Designing a helical minibinder for an almond disease resistance protein

A helical surface that mixes hydrophobic side chains with charged ones poses two problems at once. A binder must cover the nonpolar groups closely, yet leave the neighboring charges either in water or beside a suitable partner. The site considered here was of this kind, and belonged to a CC-NBS-LRR class disease resistance protein from almond, Prunus dulcis.

The target sequence, possibly a single domain of that protein, was: MSQISSLKFWMANLAKLEFAALDLSGDNYLSWVLDAKIHLRANGFGQTIVDENDASPEENAKAMIFLRHHIHEALKSEYMVVDEPLDLWKALGER

The starting minibinder had 63 residues: QSKRERFFELLDELDKKMDEFISLADEILNGDEEEVSEETYERAGETLAEVISLMEILQAMAA

Computed backbone of the complex, before any changes:
């Protein structure tokens, strides 16, 4: 009973963790990548940033909203026309 | 092997371990408690510990 409760709390807490948006300098890129992956997996959208995924349009939309909320406003503007989370993920890693 | 390359290798391992943990957690949470084997509970606990350990290592490397 308490083991099941601990698992539920842990997953819920992971999905709710706040983390800093990706900054313009890229100084926090490694931290950001770690935090973003954890959050996407905990929310059920982890496949959206994996090559050859079969994510649904709804999953892609939710992941895109999440990613755009966690990057600097200037980066959001720079990549405004990107409409797939995998494409945004790769673009941010190349810069 | 560079620190950045090692970071992304461990990140891939974390990704796989999180998938495994989520699958085990789903089995436990959606299954009848009496039908879920003790081995499944043990594996979930082990996998969770591995996920936490990888997270701590990666956080330290990213600092």

All the structures and binding effects described here, however reasonable they seem, were computed and not measured.

The binder laid two helices across the site. At one end, its F21, I28, Y41, L48 and V51 covered a hydrophobic patch formed by target I4, L7 and W10. At the other, its F7, F8, L11, L58, Q59 and A62 gathered around target L30 and L34. Between them, binder M55 met target I38, while binder M18 lay against target R41 and binder D15 and D19 formed salt bridges to that arginine. A script chose mutations in the binder, and each candidate was compared with its parent, the best design up to that point.

The first candidate combined L11I, E33R and A62V, and was expected to be a weaker binder. In the parent, L11 had rested against target L34 and K37, A62 against target L30 and S31, and the loop residue E33 had no regular partner. The candidate could not be placed reliably on the target, so the loss could not be traced to any contact.

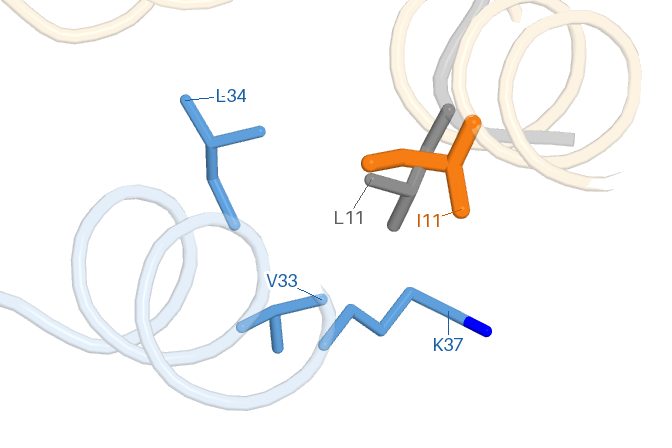
L11I is shown near target V33, L34 and K37, with the old side chain gray, the new one orange and target residues blue. Only one of the repeated predictions is pictured each time, with dashes for its possible hydrogen bonds; the discussion ignores those that don't recur across predictions.

M18D with F21I left predicted affinity about the same, and the parent was kept. In the first helix, aspartate 18 stayed against target R41 and added a salt bridge to it, while isoleucine 21 retained target L7 but no longer reached W10. A gain in charge pairing may have offset a loss of nonpolar contact.

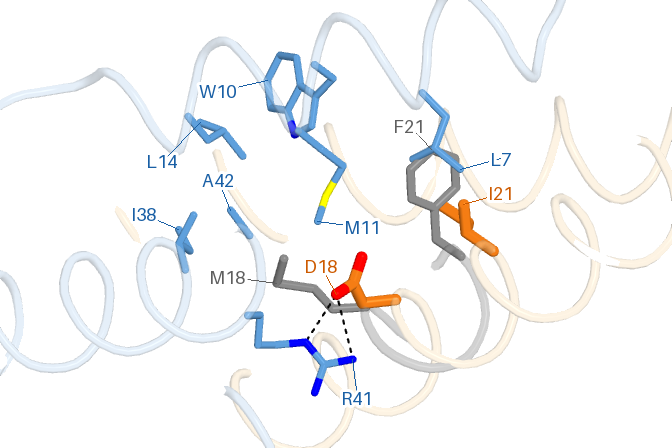
M18D and F21I are shown with target residues including L7, W10 and R41.

Together, L11F, M18Q and V51N were predicted to weaken binding. The original side chains had met target L34 and K37, R41, and W10, respectively. No dependable model of the new complex emerged, so crowding at position 11 and added polarity at the other two remained only possible causes.

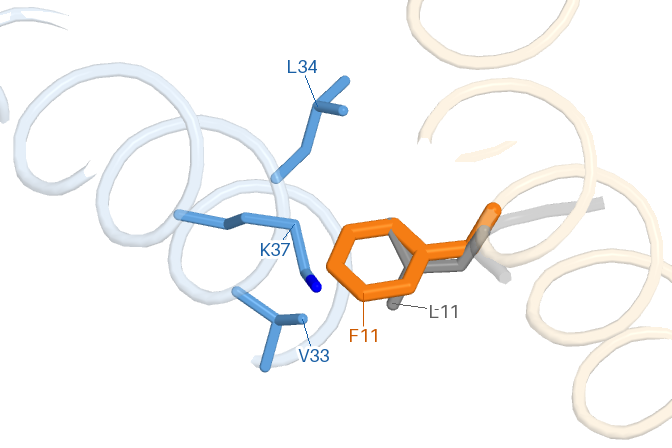
L11F is shown beside target V33, L34 and K37.

The single mutation M18W was predicted to strengthen binding. Methionine had lain against target R41, whereas tryptophan spanned both R41 and I38. Its broad, flat ring probably suited a spot where an arginine adjoined an aliphatic side chain. Elsewhere, binder D15 gained a salt bridge to target K37 and binder M55 reached target L14, although binder L11 lost target L34. This candidate became the parent.

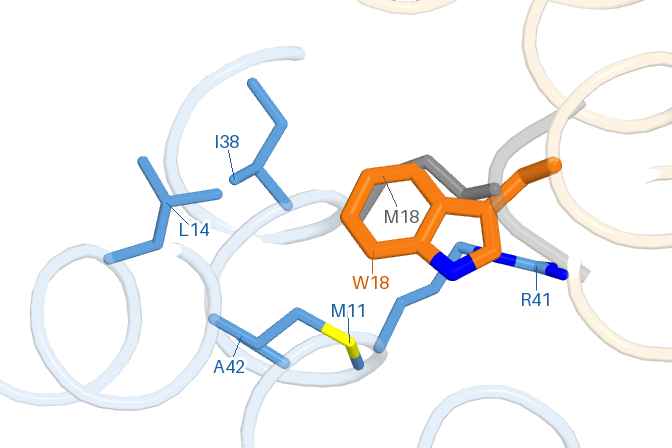
M18W is shown among target M11, L14, I38, R41 and A42.

D19E was computed to be unfavorable. Both aspartate and glutamate formed a salt bridge from the first helix to target R41, so the contacts did not explain the difference. One possibility was that the longer, more flexible glutamate paid a greater price to hold the same pairing.

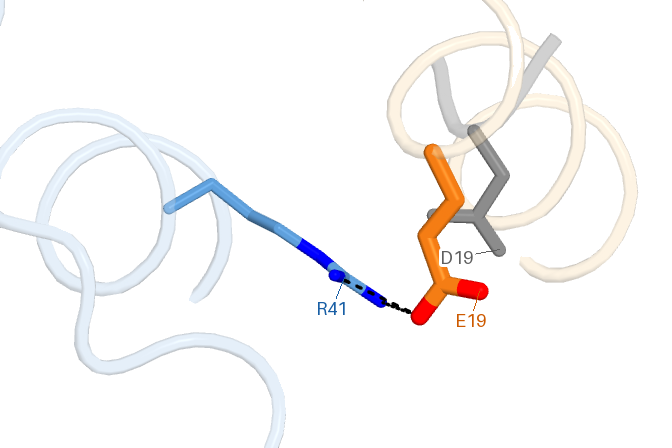
D19E is shown with target R41.

With L14V, I28Y and L48I, predicted affinity was lower. Binder position 14 exchanged a glancing contact with target L34 for one with I38, and tyrosine 28 lay more fully against target I4, which binder L29 ceased to touch. In the second helix, position 48 shifted from target W10 to L7. These exchanges may have worsened the overall fit, but no single mutation could be blamed.

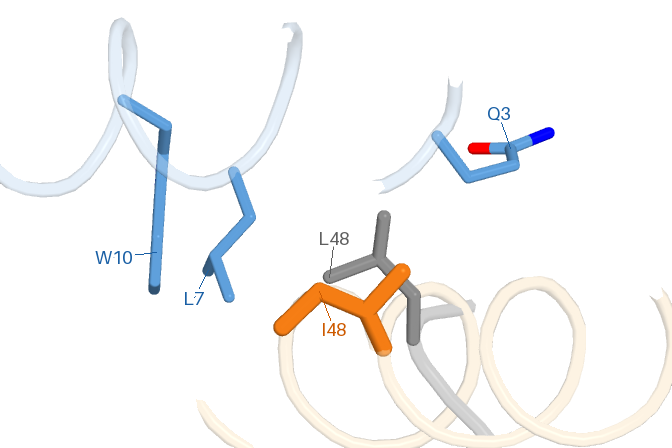
L48I is shown near target Q3, L7 and W10.

L11W was predicted to destabilize the complex greatly. Leucine had contacted only target K37 in this parent, while tryptophan reached target V33, L34, K37 and W89. Touching more residues does not guarantee a better fit: the large ring may have been wedged into a space better suited to leucine, straining the surrounding interface.

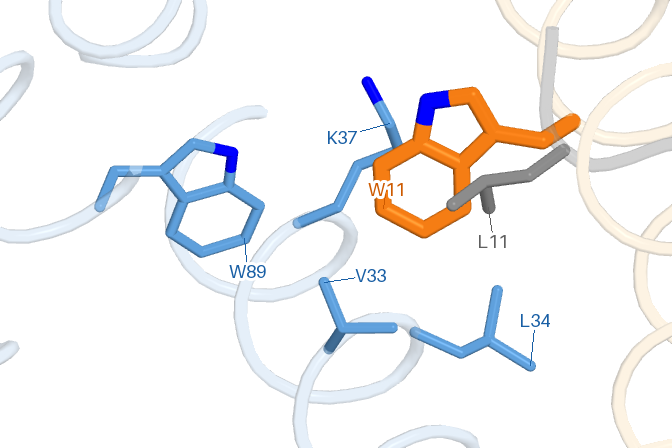
L11W is shown with target V33, L34, K37 and W89.

The charge reversal E33K made no appreciable difference to predicted binding and was not retained. The glutamate, in the binder's loop, had only grazed target M1, and the lysine found no lasting partner. Charge apparently mattered little this far toward the edge of the site.

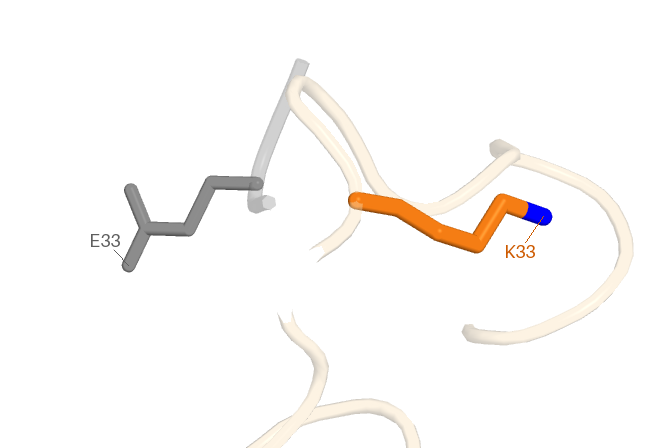
E33K is shown with the old binder laid onto the new pose and no target residue close enough to draw.

The candidate carrying R4S, L48D and I52T was expected to be a much weaker binder. Serine 4 gave up the arginine's contact with target Y29. Binder L48 and I52 had both lain against target W10, but aspartate 48 merely brushed target Q3 and L7, and threonine 52 made no consistent contact. Uncovering two aromatic residues while bringing a charge near the hydrophobic patch was a likely cause.

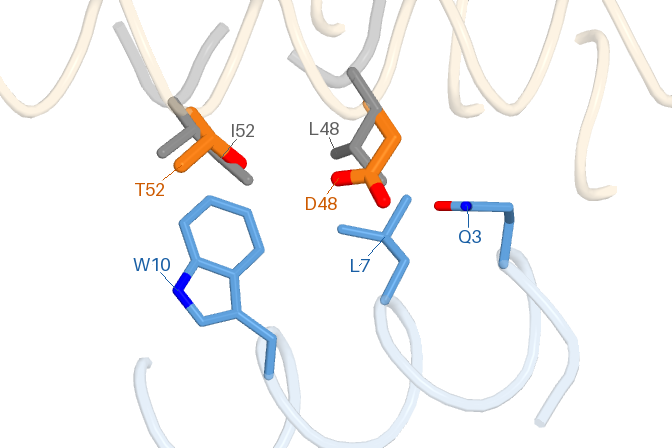
L48D and I52T are shown near target Q3, L7 and W10.

Q59R and A63Q were together predicted to stabilize the complex. Near the end of the second helix, arginine 59 preserved the glutamine's contact with target L34 and added a salt bridge to target D35. Arginine suits such a pair of neighbors because it carries a positive charge on a hydrocarbon stem. Position 63 had no regular partner before or after, making Q59R the likelier contributor, although it was not tested alone. Both mutations were carried forward.

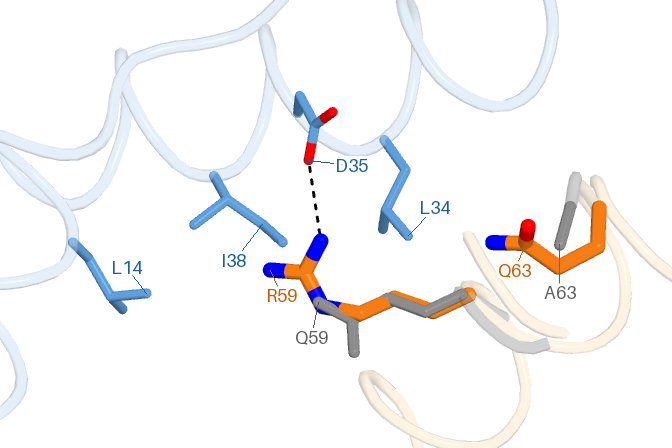
Q59R and A63Q are shown with target L14, L34, D35 and I38.

Predicted affinity was far lower with F21Y, L58I and A62Q. Position 21 still met target L7, and position 58 still met target L34. Glutamine 62 replaced the alanine's close packing against target L30 and S31 with a hydrogen bond to S31, and binder R4 lost target Y29. The hydrogen bond may have been poor compensation for a snug fit, though the new hydroxyl at 21 or the branching at 58 could also have been costly.

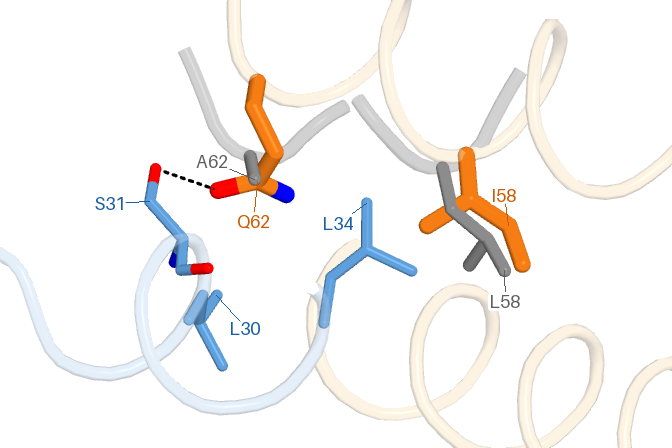
A62Q and L58I are shown beside target L30, S31 and L34.

I52M was computed to be roughly neutral, so the parent stood. Methionine lay against target W10 from the second helix, as isoleucine had, suggesting that either nonpolar side chain could cover this part of the ring.

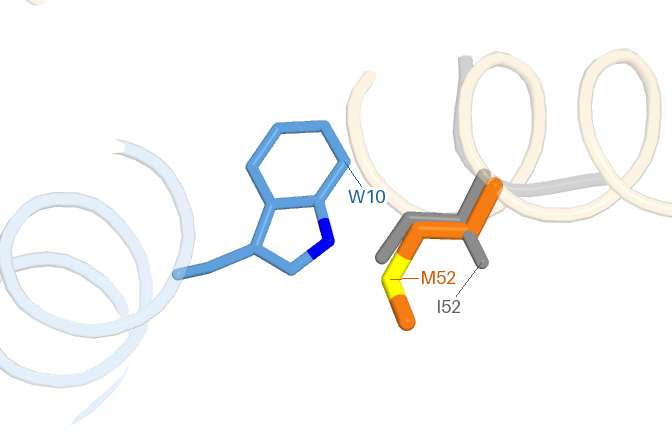
I52M is shown with target W10.

The pair R4L and L48M was predicted to weaken binding substantially. Position 4 moved from target Y29 to L30. Methionine 48 kept target L7 and W10 and added S6, and binder V51 gained contact with target W10. These contacts gave no clear reason for so large a loss, although removal of the arginine or crowding by the longer methionine could have contributed.

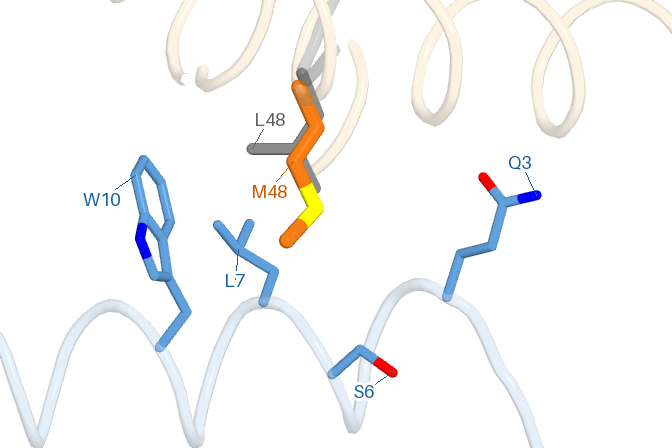
L48M is shown among target Q3, S6, L7 and W10.

A candidate with R4K, I52V and A62V was expected to bind about as well as the parent, and was set aside. Lysine 4 lost target Y29 and binder L29 lost target K8, but valine 52 maintained contact with target W10, and valine 62 with target L30 and S31. The contact with target Y29 therefore seemed dispensable, and a compact nonpolar residue appeared adequate at both 52 and 62.

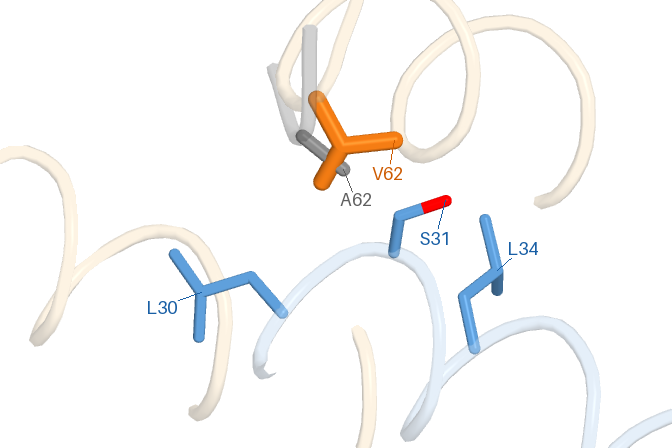
A62V is shown beside target L30, S31 and L34.

The combination I22N, L48A and M55I was computed to be favorable. Alanine 48 kept target L7 but released W10, and isoleucine 55 kept target I38 but released W10 and L14. Position 22, previously without a partner, now lightly touched target K8. Meanwhile binder W18 gained target A42, and binder F21 gained target K8 and M11. Shorter side chains on the second helix may have let the first settle more closely against the target. All three mutations passed into the new parent.

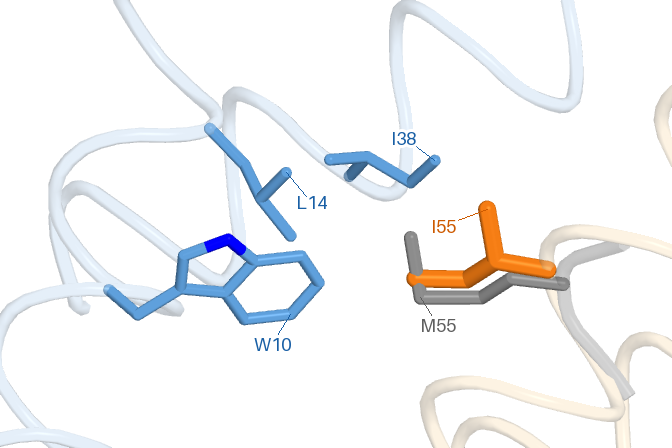
M55I is shown near target W10, L14 and I38.

W18V with D26E was predicted to destabilize the complex. Tryptophan had contacted target M11, I38, R41 and A42, of which valine retained only R41. Farther along the first helix, glutamate 26 did not keep the aspartate's salt bridge to target K8. Either loss could have mattered, and new contacts elsewhere, including binder I55 with target W10, evidently did not compensate.

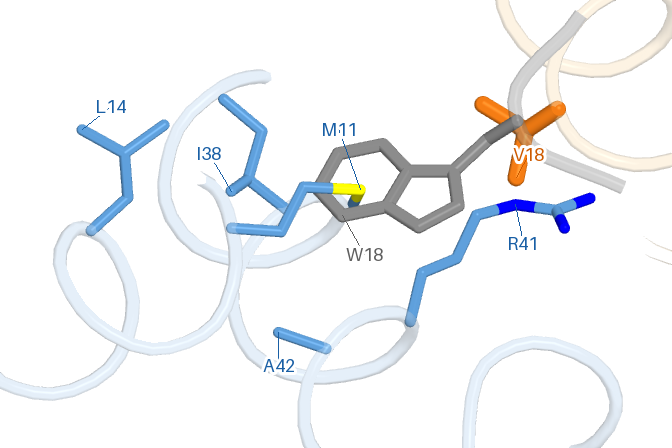
W18V is shown with target M11, L14, I38, R41 and A42.

For W18F with D32G, predicted affinity was lower. Phenylalanine held target M11 and R41 but not I38 or A42, while loop position 32 stayed out of steady contact. Among other shifts, binder F21 traded target K8 and M11 for I4, and binder D26 lost its salt bridge to target K8. The smaller ring probably filled the site less well, though an effect of glycine on the loop could not be excluded.

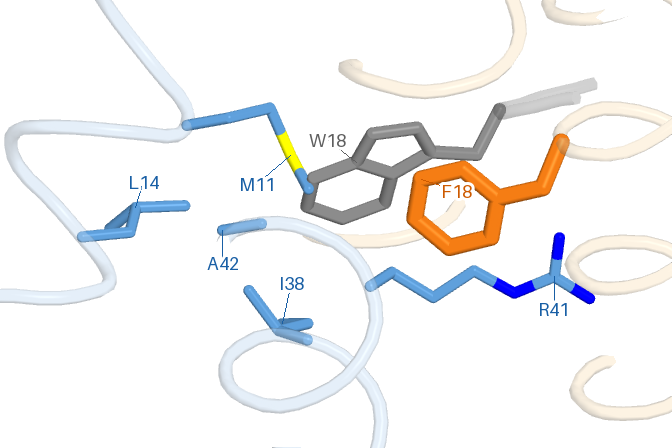
W18F is shown among target M11, L14, I38, R41 and A42.

L10Q, I52M and M61I together were predicted to strengthen binding, and were kept. Position 52 remained against target W10, and positions 10 and 61 had no steady target contact in either design. However, binder K3 gained target L30 and binder F7 gained target V33 and L34, while binder W18 lost target A42. Since I52M alone had been neutral in an earlier parent, the other mutations may have acted indirectly by adjusting how the helices sat, but their effects were not separated.

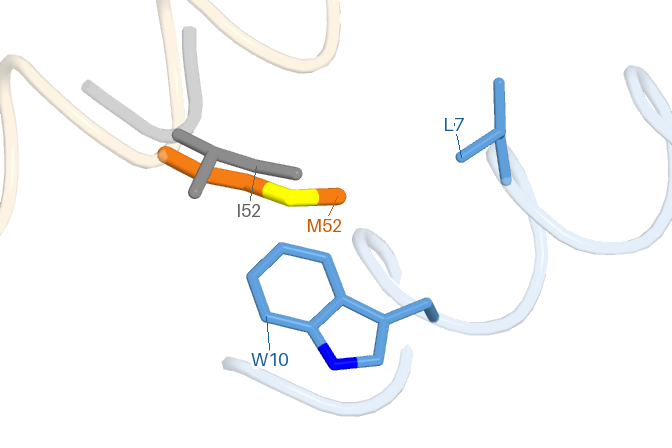
I52M is shown near target L7 and W10.

This last candidate was the best overall and was expected to be a much stronger binder than the starting design. It carried L10Q, M18W, I22N, L48A, I52M, M55I, Q59R, M61I and A63Q, and its interface was modelled with confidence.

Its sequence was: QSKRERFFEQLDELDKKWDEFNSLADEILNGDEEEVSEETYERAGETAAEVMSLIEILRAIAQ

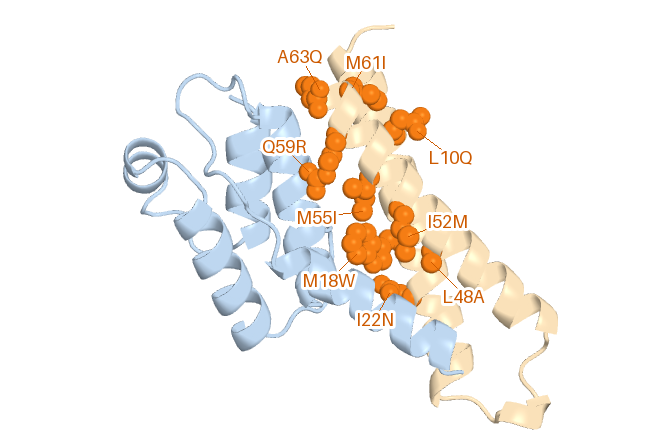
The whole final complex is shown with the target pale blue, the binder pale orange and side chains that differ from the start as orange spheres.

Against this target, the predictions favored a broad aromatic side chain at binder position 18, where tryptophan covered target M11, I38 and R41. They also favored complementary charges around it: binder D15 paired with target K37 and R41, aspartate in preference to glutamate at 19 for target R41, and arginine at 59 for target D35. Nonpolar packing carried both ends of the modelled interface. Binder F7, F8, L58 and a small residue at 62 covered the region around target L30 and L34, while binder F21, I28 and L29 covered the stretch from target I4 to M11.

On the second helix, the favored combination had alanine at 48 and isoleucine at 55, and position 52 tolerated isoleucine, valine or methionine against target W10. The clearest thing to avoid was tryptophan in place of leucine at 11. With less certainty, because the mutations came in groups, the predictions also disfavored replacing tryptophan 18 with smaller residues, putting aspartate or methionine at 48, making 52 polar, or placing glutamine at 62. Overall, they favored side chains matched in size and charge to the local surface over those that simply touched more of it.